The target is ribosomal RNA large subunit methyltransferase H from Actinomycetota.

Target sequence: MSKKSRPLCDHYVSLLRPYANIDIREIDGAPPSEGVEQAVIREGAAILRRIRPGALVVALDRTGREFHSVEFSLFLAEQKLHGVSDFQFILGGAFGLDARVLAAANLVWSLSLLTFPHQLARVIVLEQLYRAIRIERGEPYHY

Starting nanobody, numbered sequentially along the chain: DVQLVESGGGLVQPGGSLRLSCAASESIPSYDSMAWYRQGPGEQRELVAVILSGDRTRYADSVKGRFTISRDNAKNMVYLLMSNLRPEDTAVYYCNRNGKPPWGQGTQVTVSS

The predicted pose of the binder on its target:
């Protein structure tokens, strides 16, 4: 994790801890000498092996569904009411996610049509999770 | 559980076209991904195409430009339009949600002269 993005990640992880167990797993990137296609395939295979049975899998891709913040909060709350207790958020590397990962996801979520560096996207995901929890609980944060 | 039934396969000549259909037993949320997979003789099942929210699509390299995935959420249908078919496209084709069991019967596509 870059020195510039790590304090923000730690900040939102800290804010989330009273509400959820947060486990962040990083998968080693493909060697620079590998082609783009092979890197995506190798990263995709590693991701697929780590999908937990019973988890609701959310893959981040700009071709996915966009949400307003209240909508996203309601989506998460509805899944929890239906017995989902494990959410798995998947962010791709520099070249995006393998189609096999997108096909395996329960939701493909777009943060924006814009492209973000993966480290910044991680911070945004964590912040949006915190925001969704504050909205769900009726606590001041989202206005 | 959503049940998925594939149909539309058959025997075609190289260069021919087929449209496969997948009927879902109940509506599938528009944000959910749906996909077509195929399994050739003695091969592992492979992803062919996926359709995402907003009808955005991704394809295996071997079928890009020849196959089109689409869906009609009002009819609970997913389609695979296959054109310019080749002998190597011969396989059982499966429609699936999330790449997980259960798998349907599939529909056989045979491309041969």
């Amino acid at each position: 994790m870059s020195k510039k993005s790590r304090p923000l990640c730690d900040h939102y992880v800290s804010l989330l801890r009273p509400y959820a167990n947060i486990d962040i797993r990083e998968i080693d990137g493909a060697p620079p000498s590998e082609g783009v296609e092979q890197a995506v395939i190798r990263e995709g295979a590693a991701i697929l092996r780590r999908i937990r049975p019973g988890a609701l899998v959310v893959a981040l891709d700009r071709t996915g569904r966009e949400f307003h913040s209240v909508e996203f909060s309601l989506f998460l709350a509805e899944q929890k009411l239906h017995g989902v207790s494990d959410f798995q958020f998947i962010l791709g590397g520099a070249f995006g996610l393998d189609a096999r990962v997108l096909a395996a996801a329960n939701l493909v979520w777009s943060l924006s049509l814009l492209t973000f560096p993966h480290q910044l996207a991680r911070v945004i995901v964590l912040e949006q999770l915190y925001r969704a929890i504050r909205i769900e609980r009726g606590e001041p944060y989202h206005y | 559980d959503v049940q998925l039934v594939e149909s539309g396969g058959g025997l075609v000549q190289p260069g021919g076209s087929l449209r496969l259909s997948c009927a879902a037993s109940e509506s599938i949320p528009s944000y959910d991904s749906m996909a077509w997979y195929r399994q050739g003789p003695g091969e592992q099942r492979e992803l062919v195409a996926v359709i995402l929210s907003g009808d955005r699509t991704r394809y295996a390299d071997s079928v890009k430009g020849r196959f089109t995935i689409s869906r009609d959420n009002a009819k609970n249908m997913v389609y695979l339009l296959m054109s310019n078919l080749r002998p190597e496209d011969t396989a059982v084709y499966y429609c699936n949600r999330n790449g997980k069991p259960p798998w349907g019967q599939g529909t056989q596509v045979t491309v041969s002269s």

All structures and outcomes described here are computational predictions, not laboratory measurements.

The first variant carries Ser53Pro in the binder's CDR2, a change predicted to hurt binding. Ser53 only grazes target residues Thr63, Gly64 and Arg65, yet with proline there is no reliable bound structure. The ring may constrain the loop unfavorably. The starting design remains the template, the best design so far, on which further changes are made.

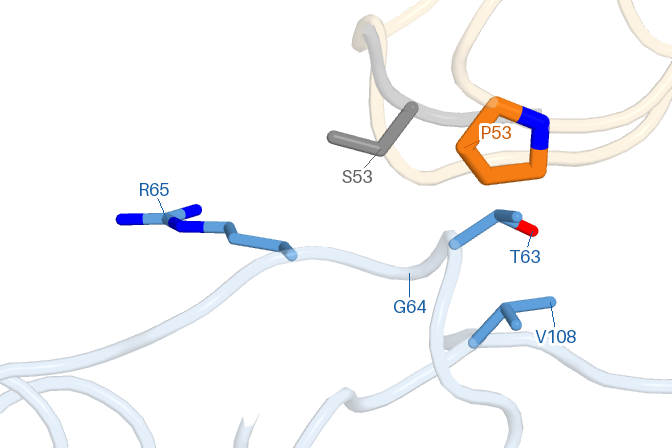
Ser53Pro near target Thr63, Gly64 and Arg65, with the old side chain gray, the new one orange and target residues blue. Each close-up shows one of several predicted models, with close polar atoms joined by dashes; the discussion ignores those that don't recur across predictions.

With Ser33Pro in CDR1, predicted binding goes up. Serine hydrogen-bonds to the target backbone at Leu102 and Ala105, whereas proline rests against Ala105. A compact nonpolar contact, perhaps with a stiffer loop, appears to be worth more than those bonds. This variant becomes the template.

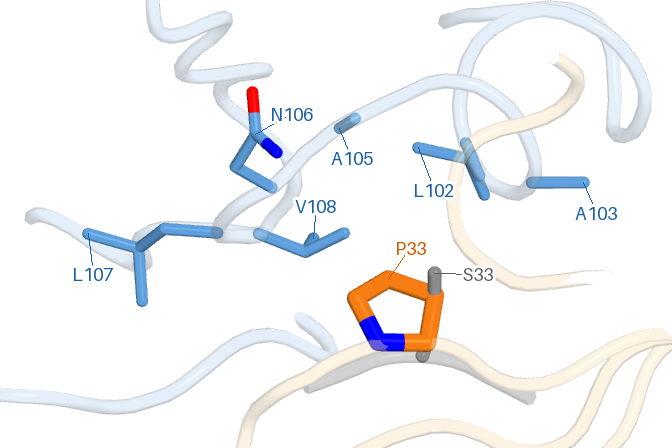
Ser33Pro beside target Leu102, Ala105 and Val108.

The CDR1 variant Tyr31Trp is expected to associate about as readily as the template. Tyrosine lies against target Arg65, Phe75 and Leu107. Tryptophan keeps these partners and adds Asn106, but binder Arg56 loses its hydrogen bonds to the backbone of target Thr63 and Gly64. Either aromatic ring seems to suit this surface, and tyrosine is retained.

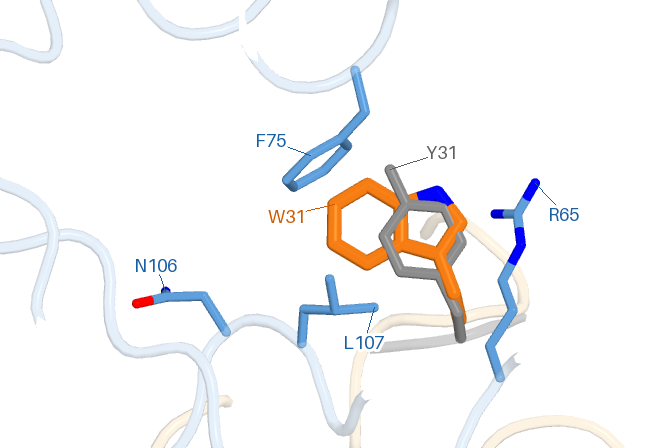
Tyr31Trp with target Arg65, Phe75, Asn106 and Leu107.

Introducing Asn98Leu in CDR3 sharply lowers predicted binding. Asn98 hydrogen-bonds to target Asn106 and the backbone of Ala105, while its own backbone pairs with that of Ala103. The leucine variant cannot be placed with confidence, possibly because a bulky nonpolar group crowds this polar site. Asn98 stays.

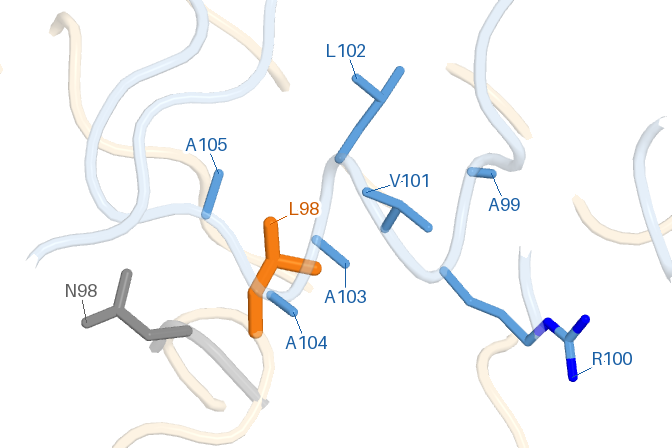
Asn98Leu laid onto the earlier design's pose, beside target Ala103, Ala104 and Ala105.

The neighboring change, Gly99Lys, hurts binding in the model. Glycine makes only glancing contact with target Ala103 and Ala104, and lysine yields no dependable pose. A long, charged side chain may be hard to accommodate here, and the change is dropped.

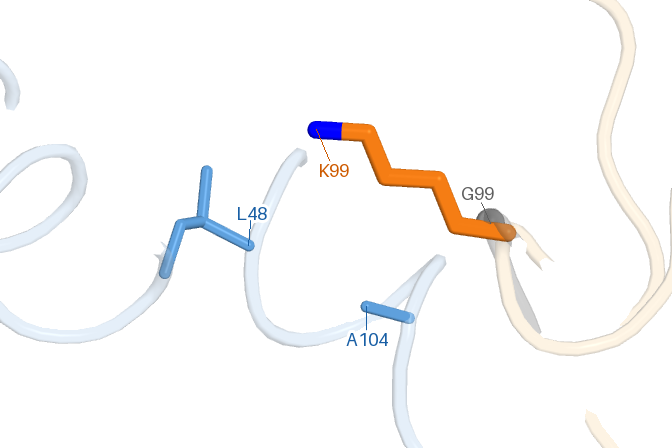
Gly99Lys near target Leu48 and Ala104.

With Asp32Glu in CDR1, computed binding rises. Aspartate scarcely reaches target Asn106, whereas glutamate packs against it, although binder Arg58 loses a hydrogen bond to the backbone of target Leu97. Since the charge is unchanged, the extra reach probably accounts for the gain. Glu32 joins the template.

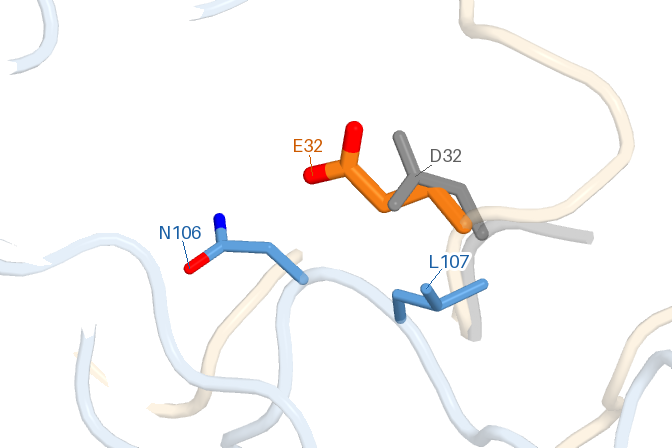
Asp32Glu with target Asn106 and Leu107.

A variant combining Gly54Thr and Arg56Ser in CDR2 is predicted to associate more readily than the template. Gly54 has no lasting target contact, but threonine hydrogen-bonds to the backbone of target Thr63 and lies against Gly64. At position 56, arginine's packing on Thr63 gives way to a hydrogen bond from serine, and binder Arg58 also gains a bond to Thr63. Small hydroxyl groups appear to complement this target loop, though the credit cannot be divided between the changes. Both are carried forward.

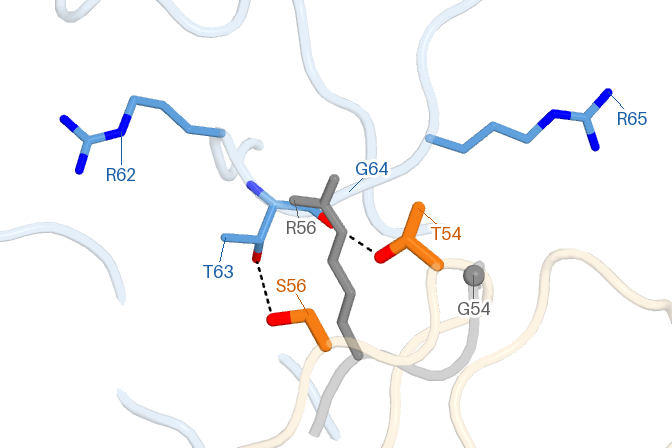
Gly54Thr and Arg56Ser along target Arg62, Thr63, Gly64 and Arg65.

Introducing Asn98Ala together with Gly99Asn leaves predicted binding essentially intact. Ala98 keeps the backbone pairing with target Ala103 but loses the bond to Ala105. Asn99 settles against target Ala104, and binder Glu32 gains a hydrogen bond to target Asn106. The amide at position 98 thus seems dispensable, at least with these compensations, suggesting that leucine's difficulty is its bulk. The template is unchanged.

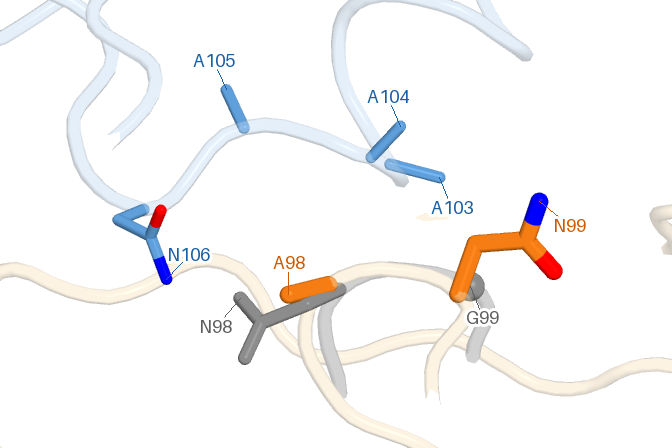
Asn98Ala and Gly99Asn beside target residues Ala103 to Asn106.

The CDR2 change Leu52Phe severely hurts modelled binding. Leucine sits against target Thr63 and Val108, while phenylalanine contacts Leu102 and Val108. Binder Arg58 loses both its packing on Leu102 and its bond to Thr63, so the larger ring may be displacing a useful neighbor. A new bond from binder Glu32 to target Asn106 does not compensate, and leucine is kept.

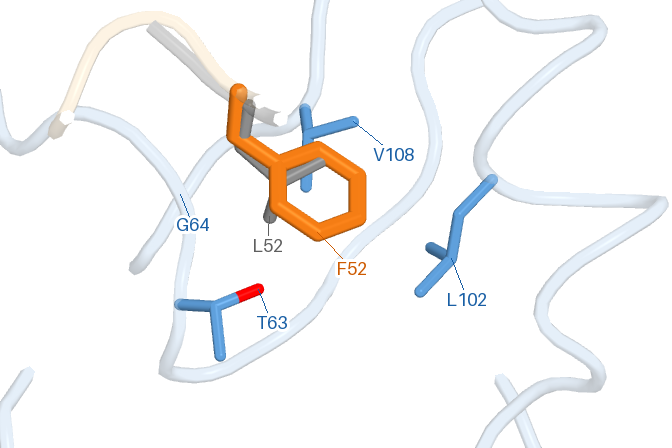
Leu52Phe among target Thr63, Gly64, Leu102 and Val108.

When Tyr31Glu and Pro33Met are made together, predicted binding falls steeply. In the template, Tyr31 covers target Phe75, Asn106 and Leu107 and hydrogen-bonds to Gln79, while Pro33 rests on Ala105. The variant has no trustworthy pose and is set aside. An acid beside nonpolar residues and a longer chain at position 33 are both plausible causes.

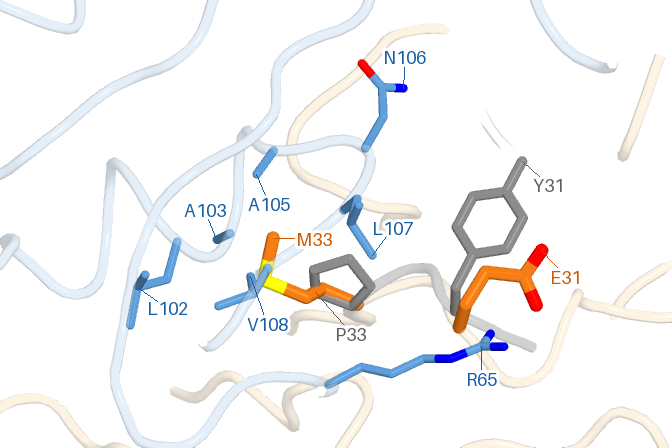
Tyr31Glu and Pro33Met laid onto the earlier design's pose, near target Arg65, Ala105, Asn106 and Leu107.

The single variant Tyr31Asp is expected to associate far less readily than the template. Again no convincing complex emerges. A short carboxylate presumably cannot replace the ring's contact with target Phe75 and Leu107, which also suggests that Tyr31Glu contributes to the preceding loss. Tyrosine remains.

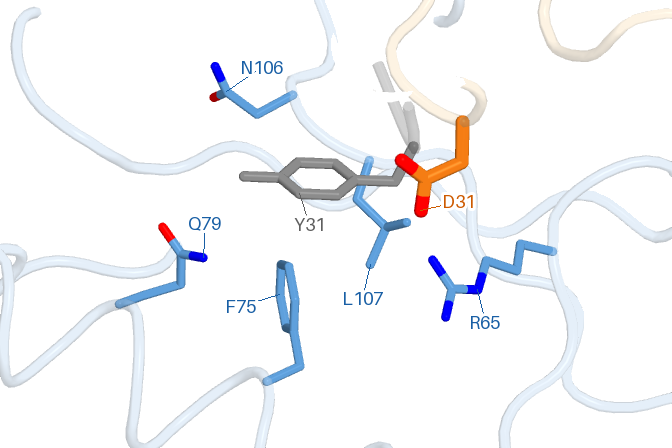
Tyr31Asp laid onto the earlier design's pose, near target Phe75, Gln79 and Leu107.

Introducing Ser56Asp greatly lowers computed binding. Aspartate preserves the hydrogen bond to target Thr63 but brings a negative charge close to target Asp61, where repulsion is likely. The CDR1 contacts also shift, with Tyr31 losing target Gln79 and Asn106, and Pro33 moving from Ala105 to Val108. Serine is retained.

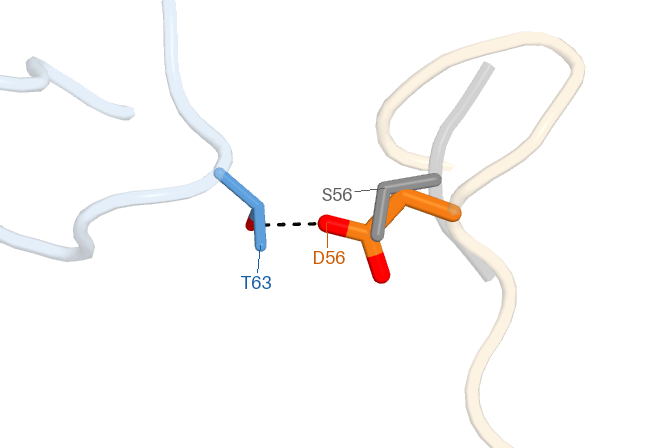
Ser56Asp beside target Thr63.

In CDR2, Arg58Ile is predicted to hurt binding. Arginine forms a salt bridge with target Asp61, hydrogen-bonds to Thr63 and packs against Ala99 and Leu102. Isoleucine keeps only the Ala99 contact. The site appears to reward both the positive charge and the length of arginine, which stays in the template.

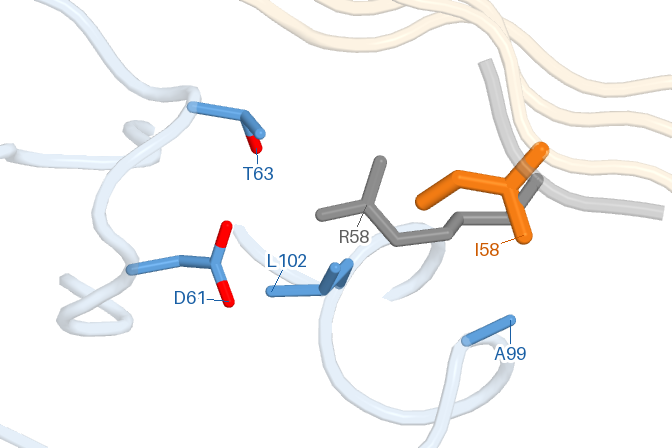
Arg58Ile with target Asp61, Thr63, Ala99 and Leu102.

With Thr54Ile, modelled binding goes down. Threonine's bond to the backbone of target Thr63 and its contact with Gly64 disappear, and isoleucine finds no stable partner. Binder Tyr31 also loses target Gln79 and Asn106, and Pro33 loses Ala105. Both side chains branch at the beta carbon, so the hydroxyl is probably what matters, though isoleucine's extra size may contribute. The change is not kept.

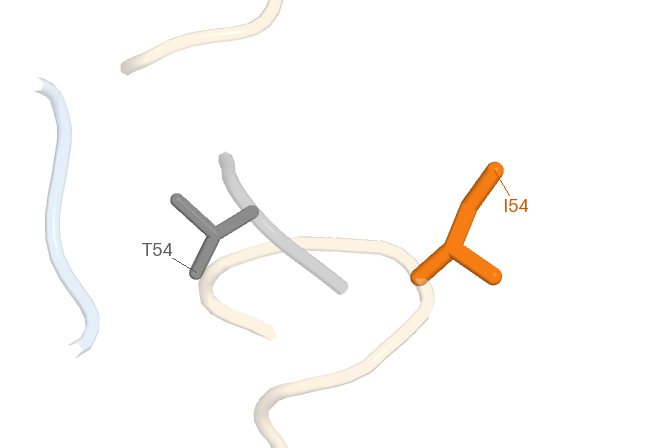
Thr54Ile, with the old binder laid onto the new pose and no target residue close enough to be drawn.

The variant carrying Pro33Ile and Ser53Leu is predicted to associate much less readily than the template. Ile33 extends proline's contact with target Ala105 to Ala103, Asn106, Leu107 and Val108, and Leu53 presses on Arg65, which serine merely brushes. Meanwhile, binder Tyr31 loses target Gln79, Asn106 and Leu107. The added bulk may push the tyrosine out of place, although neither change can be blamed alone. Both are discarded.

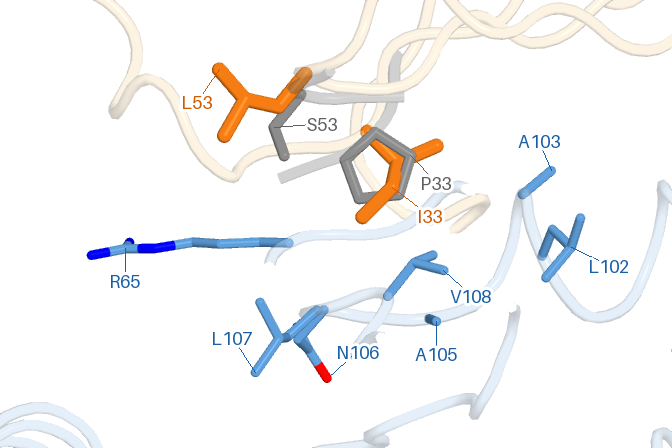
Pro33Ile and Ser53Leu with target Arg65 and residues Ala105 to Val108.

Introducing Gly99Ala leaves expected binding about where it is. The methyl group turns glycine's marginal contact with target Ala104 into packing, without evident benefit. Taken with the asparagine and lysine variants, this suggests room for a modest side chain but not a long, charged one. The template keeps glycine.

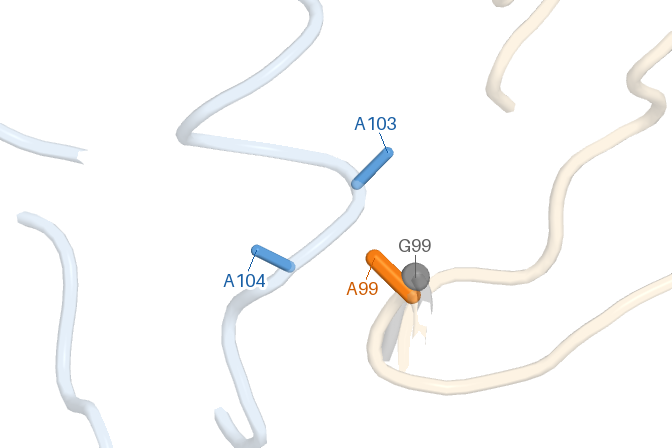
Gly99Ala beside target Ala103 and Ala104.

The best design overall carries Asp32Glu, Ser33Pro, Gly54Thr and Arg56Ser. It is predicted to bind far better than the starting nanobody, and its interface is modelled with confidence.

Final sequence: DVQLVESGGGLVQPGGSLRLSCAASESIPSYEPMAWYRQGPGEQRELVAVILSTDSTRYADSVKGRFTISRDNAKNMVYLLMSNLRPEDTAVYYCNRNGKPPWGQGTQVTVSS

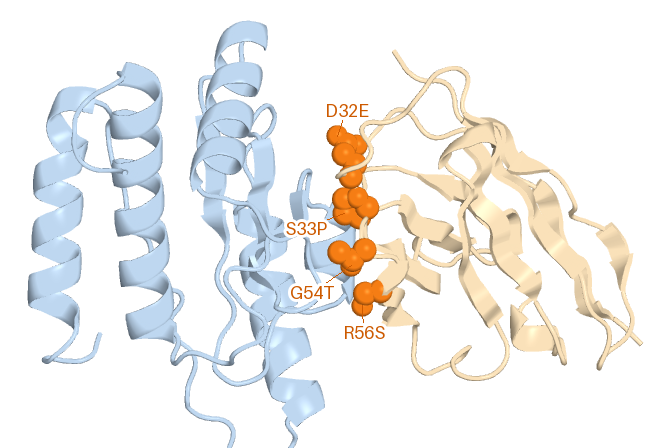
The final complex, with the target pale blue, the binder pale orange and the side chains that differ from the start as orange spheres.

The predictions favor a binder that engages three neighboring parts of this target. The surface around target Phe75 and Leu107 calls for an aromatic residue at binder position 31, with glutamate at 32 reaching Asn106 and a compact proline at 33 against Ala105. The target segment from Asp61 to Gly64 suits small hydroxyl side chains at binder positions 54 and 56, with arginine at 58 supplying the salt bridge. The stretch from target Ala99 to Val108 takes moderate nonpolar contacts from binder Leu47, Val50 and Leu52, of which only the last is varied here, along with backbone pairing from a small residue at 98.

The same predictions argue against acids at binder positions 31 and 56, larger hydrophobic groups at 52 and 98, isoleucine at 54 or 58, proline at 53 and lysine at 99. Enlarging positions 33 and 53 together is also disfavored. Additional contacts appear to help only when they leave the aromatic anchor at 31 and the polar network around target Thr63 in place.